# Shaping a minibinder for non-heme chloroperoxidase

The target is a non-heme chloroperoxidase from Bacillota, possibly a single domain of it. The site lies mostly toward its C-terminus and spans β-strands, neighbouring helices and their connecting loops.

Target sequence: MLISLKGIDINFERLGSGKPVLILHGWGCSADTMRAVANYIAAVGREAVLLDFPGHGKSGKLSKPWGVDEYAELTEEFIERQKLRGCDALCHSFGARIAILLAAKDPGIFGKLIFTGAAGIRPKRGLKYYVKVYCFKLARTLSKVKFLDKLFRLTEKSGNAGSADYRALSGVMKTTFVKVVNKDLAPLLKNIGNETLLIWGSEDRETPLYMAKRMEREIKNSGLALIEGAGHFCFLDDYRRFCSIIKVMLEG

Starting minibinder, 63 residues: MRRTRSFSVNGLRLSYEFSYDKDGQGPYIHYVFFDADGRVLTTIRFKYPDPEQFEARLRALER

Computed backbone of the complex, before any changes:
Amino acid sequence: MLISLKGIDINFERLGSGKPVLILHGWGCSADTMRAVANYIAAVGREAVLLDFPGHGKSGKLSKPWGVDEYAELTEEFIERQKLRGCDALCHSFGARIAILLAAKDPGIFGKLIFTGAAGIRPKRGLKYYVKVYCFKLARTLSKVKFLDKLFRLTEKSGNAGSADYRALSGVMKTTFVKVVNKDLAPLLKNIGNETLLIWGSEDRETPLYMAKRMEREIKNSGLALIEGAGHFCFLDDYRRFCSIIKVMLEG
Amino acid sequence: MRRTRSFSVNGLRLSYEFSYDKDGQGPYIHYVFFDADGRVLTTIRFKYPDPEQFEARLRALER
Repeated sequence: MLISLKGIDINFERLGSGKPVLILHGWGCSADTMRAVANYIAAVGREAVLLDFPGHGKSGKLSKPWGVDEYAELTEEFIERQKLRGCDALCHSFGARIAILLAAKDPGIFGKLIFTGAAGIRPKRGLKYYVKVYCFKLARTLSKVKFLDKLFRLTEKSGNAGSADYRALSGVMKTTFVKVVNKDLAPLLKNIGNETLLIWGSEDRETPLYMAKRMEREIKNSGLALIEGAGHFCFLDDYRRFCSIIKVMLEG
Repeated sequence: MRRTRSFSVNGLRLSYEFSYDKDGQGPYIHYVFFDADGRVLTTIRFKYPDPEQFEARLRALER
């Protein structure tokens, strides 16, 4: 489904029925990354609501760099127009930045919060190092997708269409990413009154465990679940355990 | 105070109990998730300094 927000076509889906859970994907990901979890949420008698952020998935592209505030404003407008005020939220990585901003300024916008691999805390090693490492990991992920596509030989003649436009969009998205990660959201954590479940893989290299422990310390009503051996995508690495943990939170 | 219950969640066994701590950050609900063989998979120490949220969670856990 499509909705126009801030002049951008936003792809979204609503699965199942019942009290809604808004699902916010991570940077360089999409609603598809969260689909298995969304299907579980629908199966347990809740409504899963997924969207693709601008510049991601099937949504429209950015024409100029954004910061996290612009993404939060878009998400706030989506919540208003979809009548989702008071919904629970499940946020992965970048998606948690948006929920932190909104929940800190508007206590009633969400019900319960589930943050997994959540971003928002300024890295210890500094901004330049963090951006370099994250961009390297994103490029490696994209290379895996292109490798699999080449292996299956299913997308002939489509590979280089719009390459000049693609490079321009990469520049806007790179600048956007730098602006987003430069905003330290740690000072807002103490303003979050929501019941908040934190779920982390013990081997998360993108959002290391010290960030999870800071969030657990600063968010008043919170708890931290570790999934041993899982990485940044712990909901994929140990889907069954992740779903069992969130089911407890989603009840009530 | 302690209360212990066990029930099944997606084929995993969940046990929980709660306690009061004098560190000023409690009360707490402690969750323990077990596999089918009774091994501990995950634990959660969930703090609830807001008494309304604590009571709401306890009521939800009571069925």

Every structure here is modelled, and every effect on binding is a computed judgement of the predicted interface rather than a measurement. Each mutant is built on, and compared with, the best design so far, called the incumbent.

## The binder's helix and fourth strand

With p.Gln53Leu, predicted binding is improved. In the binder's helix, Gln53 hydrogen-bonds to the backbone of target Gly193, whereas leucine rests against target Asn221. Nonpolar packing may be worth more here than a bond that water could equally supply. This mutant becomes the incumbent.

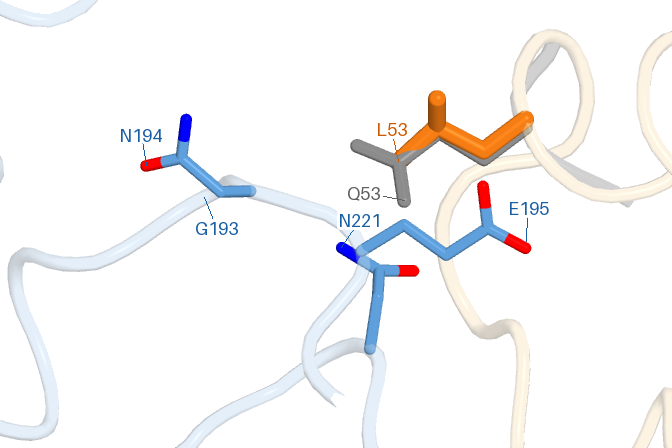
Binder p.Gln53Leu, with the old side chain gray, the new one orange, and target Gly193, Asn194, Glu195 and Asn221 blue. Dashes in these pictures mark polar contacts in a single prediction; the discussion ignores those that don't recur across predictions.

The pair p.Tyr16His/p.Phe46Glu is expected to reduce affinity sharply. Binder Tyr16 contacts target Val248 and Glu251, while Phe46, on the fourth strand, covers a patch including target Leu197, Gly223 and Met249. The mutant cannot be placed reliably. Burying a charge is a plausible cause, though either mutation could contribute.

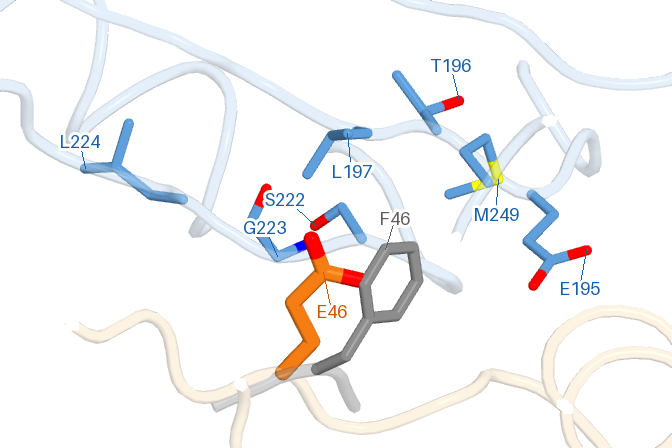
Binder p.Phe46Glu, superimposed on the incumbent's pose, with target Leu197, Gly223 and Met249.

## Facing the target's helices and strand edge

Predicted binding is essentially unchanged by p.Asn10Met. In a binder loop, Asn10 only grazes target Tyr239. Methionine lies against that tyrosine, but the added contact brings no evident benefit, and asparagine stays.

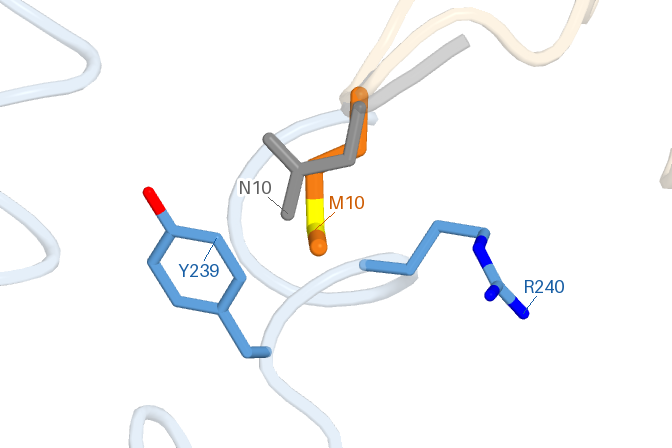
Binder p.Asn10Met beside target Tyr239 and Arg240.

For p.Thr42Ile/p.Phe46Leu, the predicted effect is neutral. Binder Ile42 trades threonine's hydrogen bond to the target's Leu226 backbone for contact with Ala225. Leu46 covers less than phenylalanine but still reaches target Leu197 and Met249, suggesting that a smaller hydrophobic residue can serve, at least in this pairing. Neither is kept.

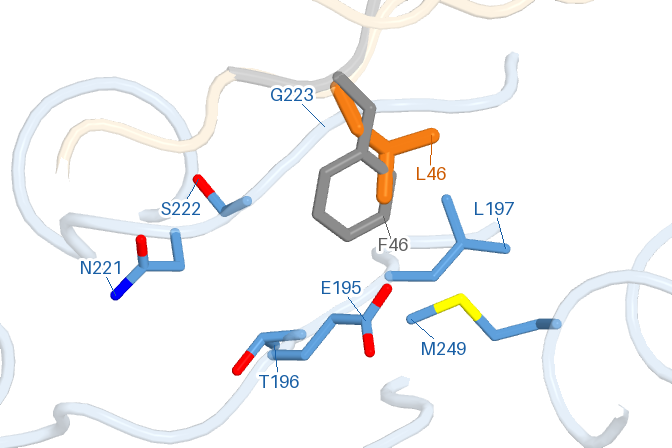
Binder p.Phe46Leu with target Leu197, Ser222, Gly223 and Met249.

The mutation p.Lys47Arg leaves expected affinity about the same. Binder Lys47 hydrogen-bonds to the backbone of target Glu216 and Arg217, and arginine to that of Glu216, Ile219 and Lys220. Both preserve main-chain pairing with target Ser222, so they appear to do one job. Lysine remains.

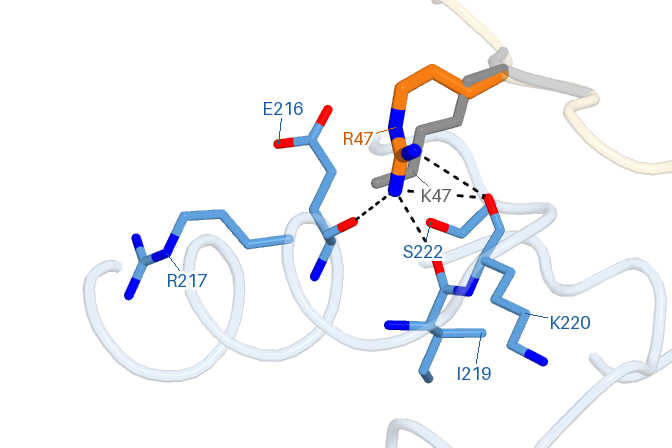
Binder p.Lys47Arg with target Glu216, Arg217, Ile219, Lys220 and Ser222.

The predicted effect of p.Val9Gly/p.Tyr31Leu is strongly negative. Binder Val9, on the first strand, sits against target Tyr40, Arg240 and Cys243, and binder Tyr31 meets target Val248. No dependable pose emerges for the mutant. Glycine removes a side chain and can loosen a strand, while leucine gives up an aromatic ring, so both packing and fold may suffer.

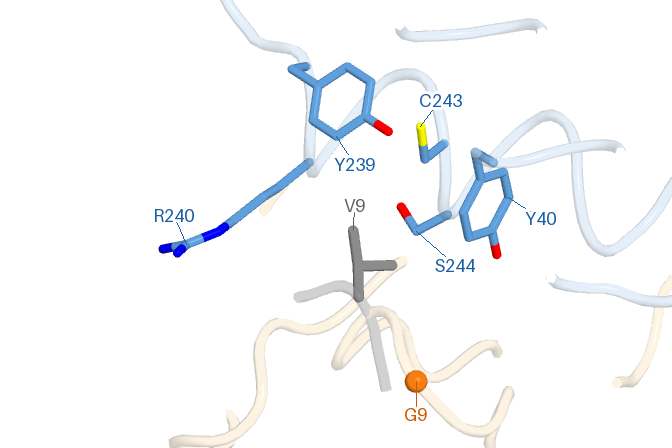
Binder p.Val9Gly, overlaid on the incumbent's pose, with target Tyr40, Arg240 and Cys243.

## The binder's loops

Together, p.Pro27Gly/p.Pro49Val are expected to enhance affinity. Binder position 27 makes no lasting target contact either way. Val49 retains proline's contact with target Lys220 and adds a hydrogen bond from its backbone to target Asn221. Proline lacks a backbone NH, which offers an explanation, although Gly27 might help through the fold. Both carry forward.

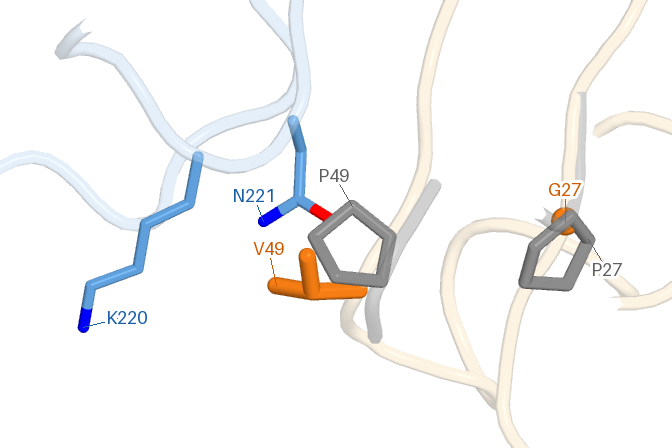
Binder p.Pro27Gly/p.Pro49Val, with target Lys220 and Asn221.

On this new incumbent, p.Asn10Met makes no appreciable difference to predicted binding. Binder Asn10 now touches target Arg240, and methionine adds Tyr239. Reaching that tyrosine again seems insufficient, and the mutation is dropped.

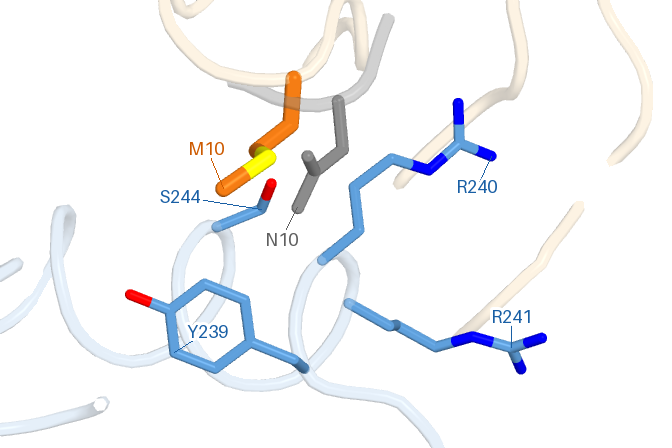
Binder p.Asn10Met with target Tyr239, Arg240, Arg241 and Ser244.

For p.Asn10Leu/p.Ala60Val, the predicted effect is positive. Where asparagine meets only target Arg240, Leu10 also engages target Tyr40, Tyr239 and Cys243. In the binder's helix, Val60 settles against target Glu251, which alanine hardly reaches. Branched leucine may fit its patch better than methionine, but its contribution cannot be separated from valine's. Both join the incumbent.

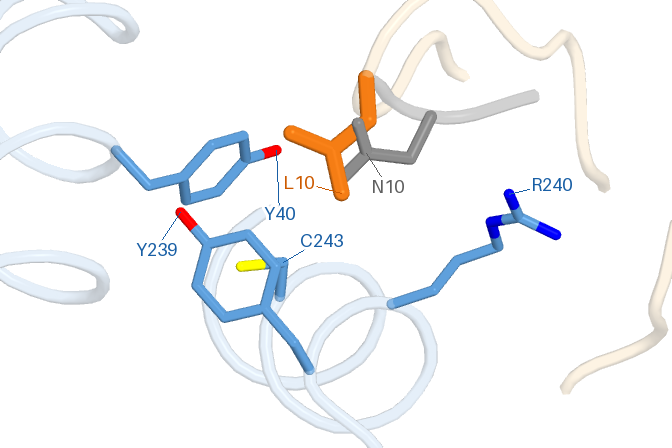
Binder p.Asn10Leu, with the earlier binder overlaid on the new pose, near target Tyr40, Tyr239, Arg240 and Cys243.

## The sheet face and its margins

Predicted binding is reduced by p.Phe7Trp/p.Phe46His. Binder Phe7 lies across Ser244, Lys247 and Val248 of a target helix, whereas the bulkier tryptophan only brushes Val248. His46 gains hydrogen bonds to the backbone of target Thr196 and Asn221 but loses Leu197 and Met249. The new bonds apparently fail to repay the packing lost at the two positions.

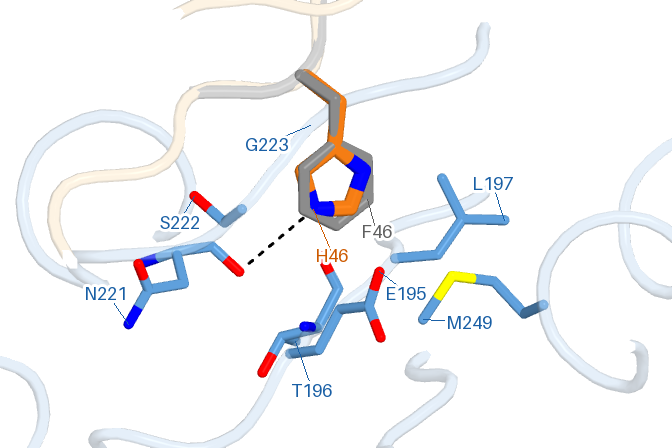
Binder p.Phe46His with target Thr196, Leu197, Asn221 and Met249.

At the binder's C-terminus, p.Arg63Met is expected to reduce affinity. Neither side chain holds a persistent target contact. Packing shifts elsewhere, with both gains and losses, but the contacts do not clearly explain the result.

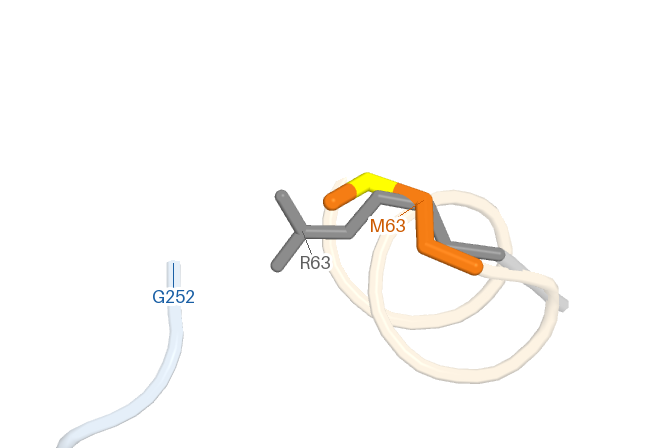
Binder p.Arg63Met with target Gly252.

The mutant p.Arg45Ser/p.Val49Gln has a negative predicted effect. Binder position 45 only skims the target with either residue, and Gln49 preserves valine's contacts with target Lys220 and Asn221. Some packing by binder Val9 and Leu10 is lost farther away, but the local contacts leave the cause unclear.

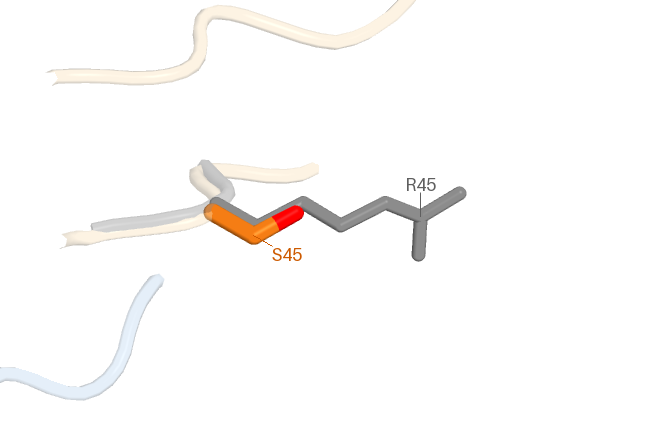
Binder p.Arg45Ser, with no target residue near enough to draw.

With p.Tyr48Phe/p.Val49Ala, predicted binding is reduced. Binder Phe48 still leans on target Glu195 but lacks the hydroxyl that hydrogen-bonds to it. Ala49 keeps valine's contacts and adds a main-chain bond with target Lys220. The missing hydroxyl is a reasonable suspect, though the smaller alanine may also matter.

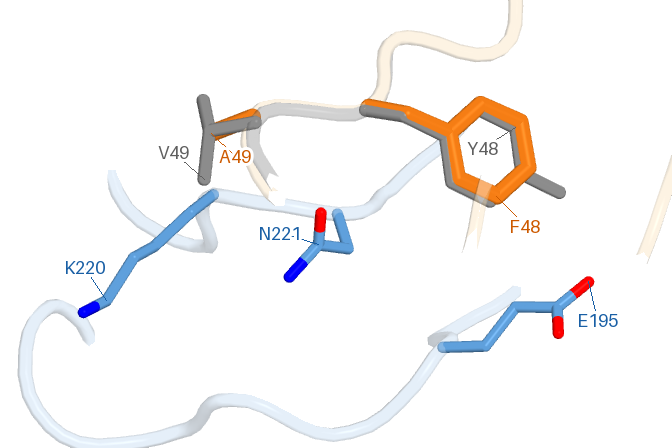
Binder p.Tyr48Phe/p.Val49Ala with target Glu195, Lys220 and Asn221.

Repeated in the current background, p.Lys47Arg has a neutral predicted effect. Lysine already bonds to the backbone of target Glu216, Arg217 and Ile219. Arginine keeps these bonds and exchanges packing against target Lys220 for a bond to its backbone. Either cation seems to suit these carbonyls, and the incumbent stands.

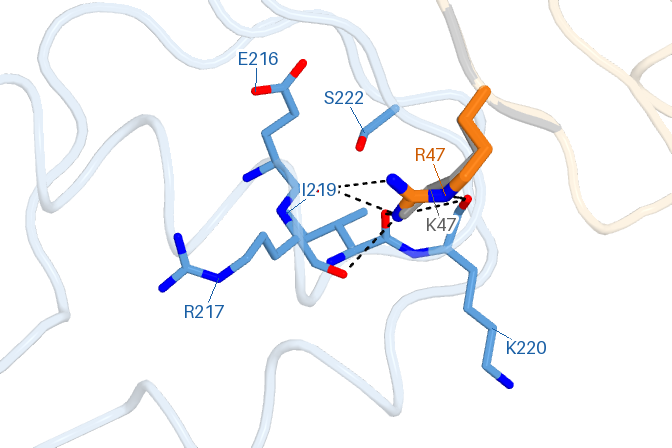
Binder p.Lys47Arg among target Glu216, Arg217, Ile219, Lys220 and Ser222.

The single mutation p.Phe7Asn is expected to reduce affinity. The binder's ring spans target Ser244, Lys247 and Val248, while small, polar asparagine scarcely reaches Lys247. Since tryptophan also loses this packing, the surface probably needs a matching shape as well as hydrophobicity.

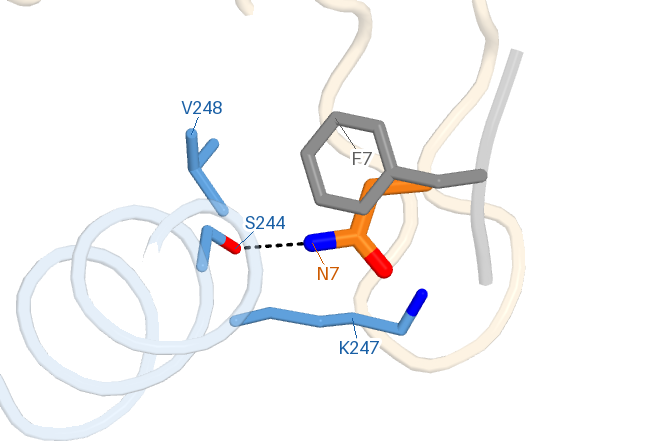
Binder p.Phe7Asn beside target Ser244, Lys247 and Val248.

Predicted binding is greatly reduced by p.Leu14Ala/p.Phe46Asp, and the mutant's placement is uncertain. Binder Leu14 has only marginal contact with target Ser244, whereas Phe46 covers the broad patch around target Leu197 and Met249. As with glutamate, a carboxylate there is probably costly, although shortening Leu14 could also weaken the binder's fold.

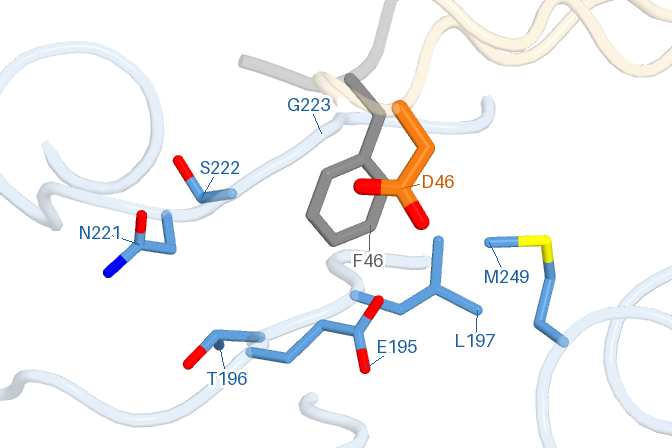
Binder p.Phe46Asp, placed on the incumbent's pose, with target Glu195, Leu197, Gly223 and Met249.

The pair p.Ser8Thr/p.Leu12Arg leaves predicted binding about level. Either residue at binder position 8 only grazes target Tyr40 and Lys247. Arg12 maintains leucine's packing against target Arg240 while bringing like charges close, perhaps tolerated because flexible side chains can turn their tips toward water. Neither mutation is adopted.

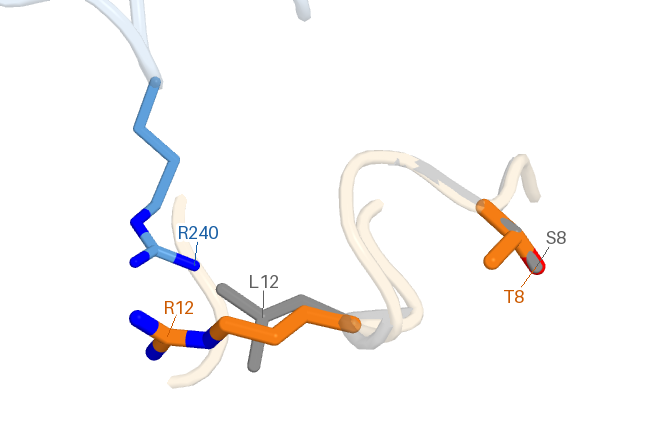
Binder p.Ser8Thr/p.Leu12Arg with target Arg240.

## The interface as a whole

The best design carries p.Asn10Leu/p.Pro27Gly/p.Pro49Val/p.Gln53Leu/p.Ala60Val. Its interface is confidently modelled, and its predicted binding is greatly improved over the start.

Final sequence: MRRTRSFSVLGLRLSYEFSYDKDGQGGYIHYVFFDADGRVLTTIRFKYVDPELFEARLRVLER

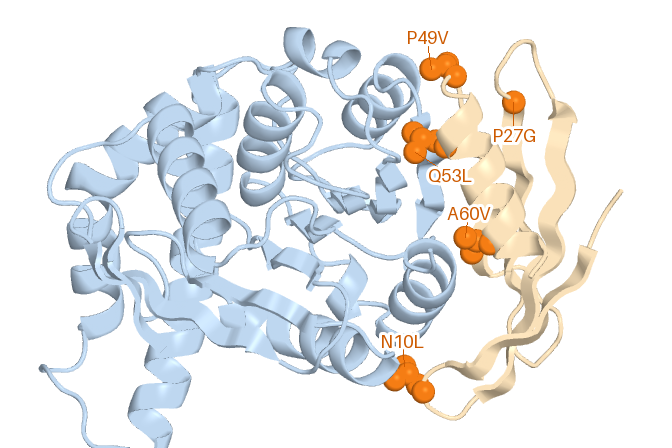
The whole final complex, with the target pale blue, the binder pale orange and side chains that differ from the start as orange spheres.

The predictions favor a binder whose fourth strand pairs with target Ser222 and places a hydrophobic residue at position 46 against target Leu197 and Met249. Phenylalanine fills that role, and leucine is tolerated alongside Ile42. Next to it, they favor lysine or arginine at binder position 47 for the target's backbone carbonyls, and the combination of Tyr48, bonding to target Glu195, with Val49, whose backbone bonds to target Asn221.

Against the target's helices, the preferred binder presents Phe7, Val9, Leu10 and Tyr31, while its own helix supplies nonpolar Leu53 and Val60. Of these, only Phe7 and Leu53 are supported by single mutations. The predictions argue against polar replacements at binder positions 7 and 46, especially acids at 46, although all evidence at 46 comes from double mutants. They also disfavor trimming Val9 and Tyr31 together, and replacing Arg63 with methionine despite its lack of a lasting contact.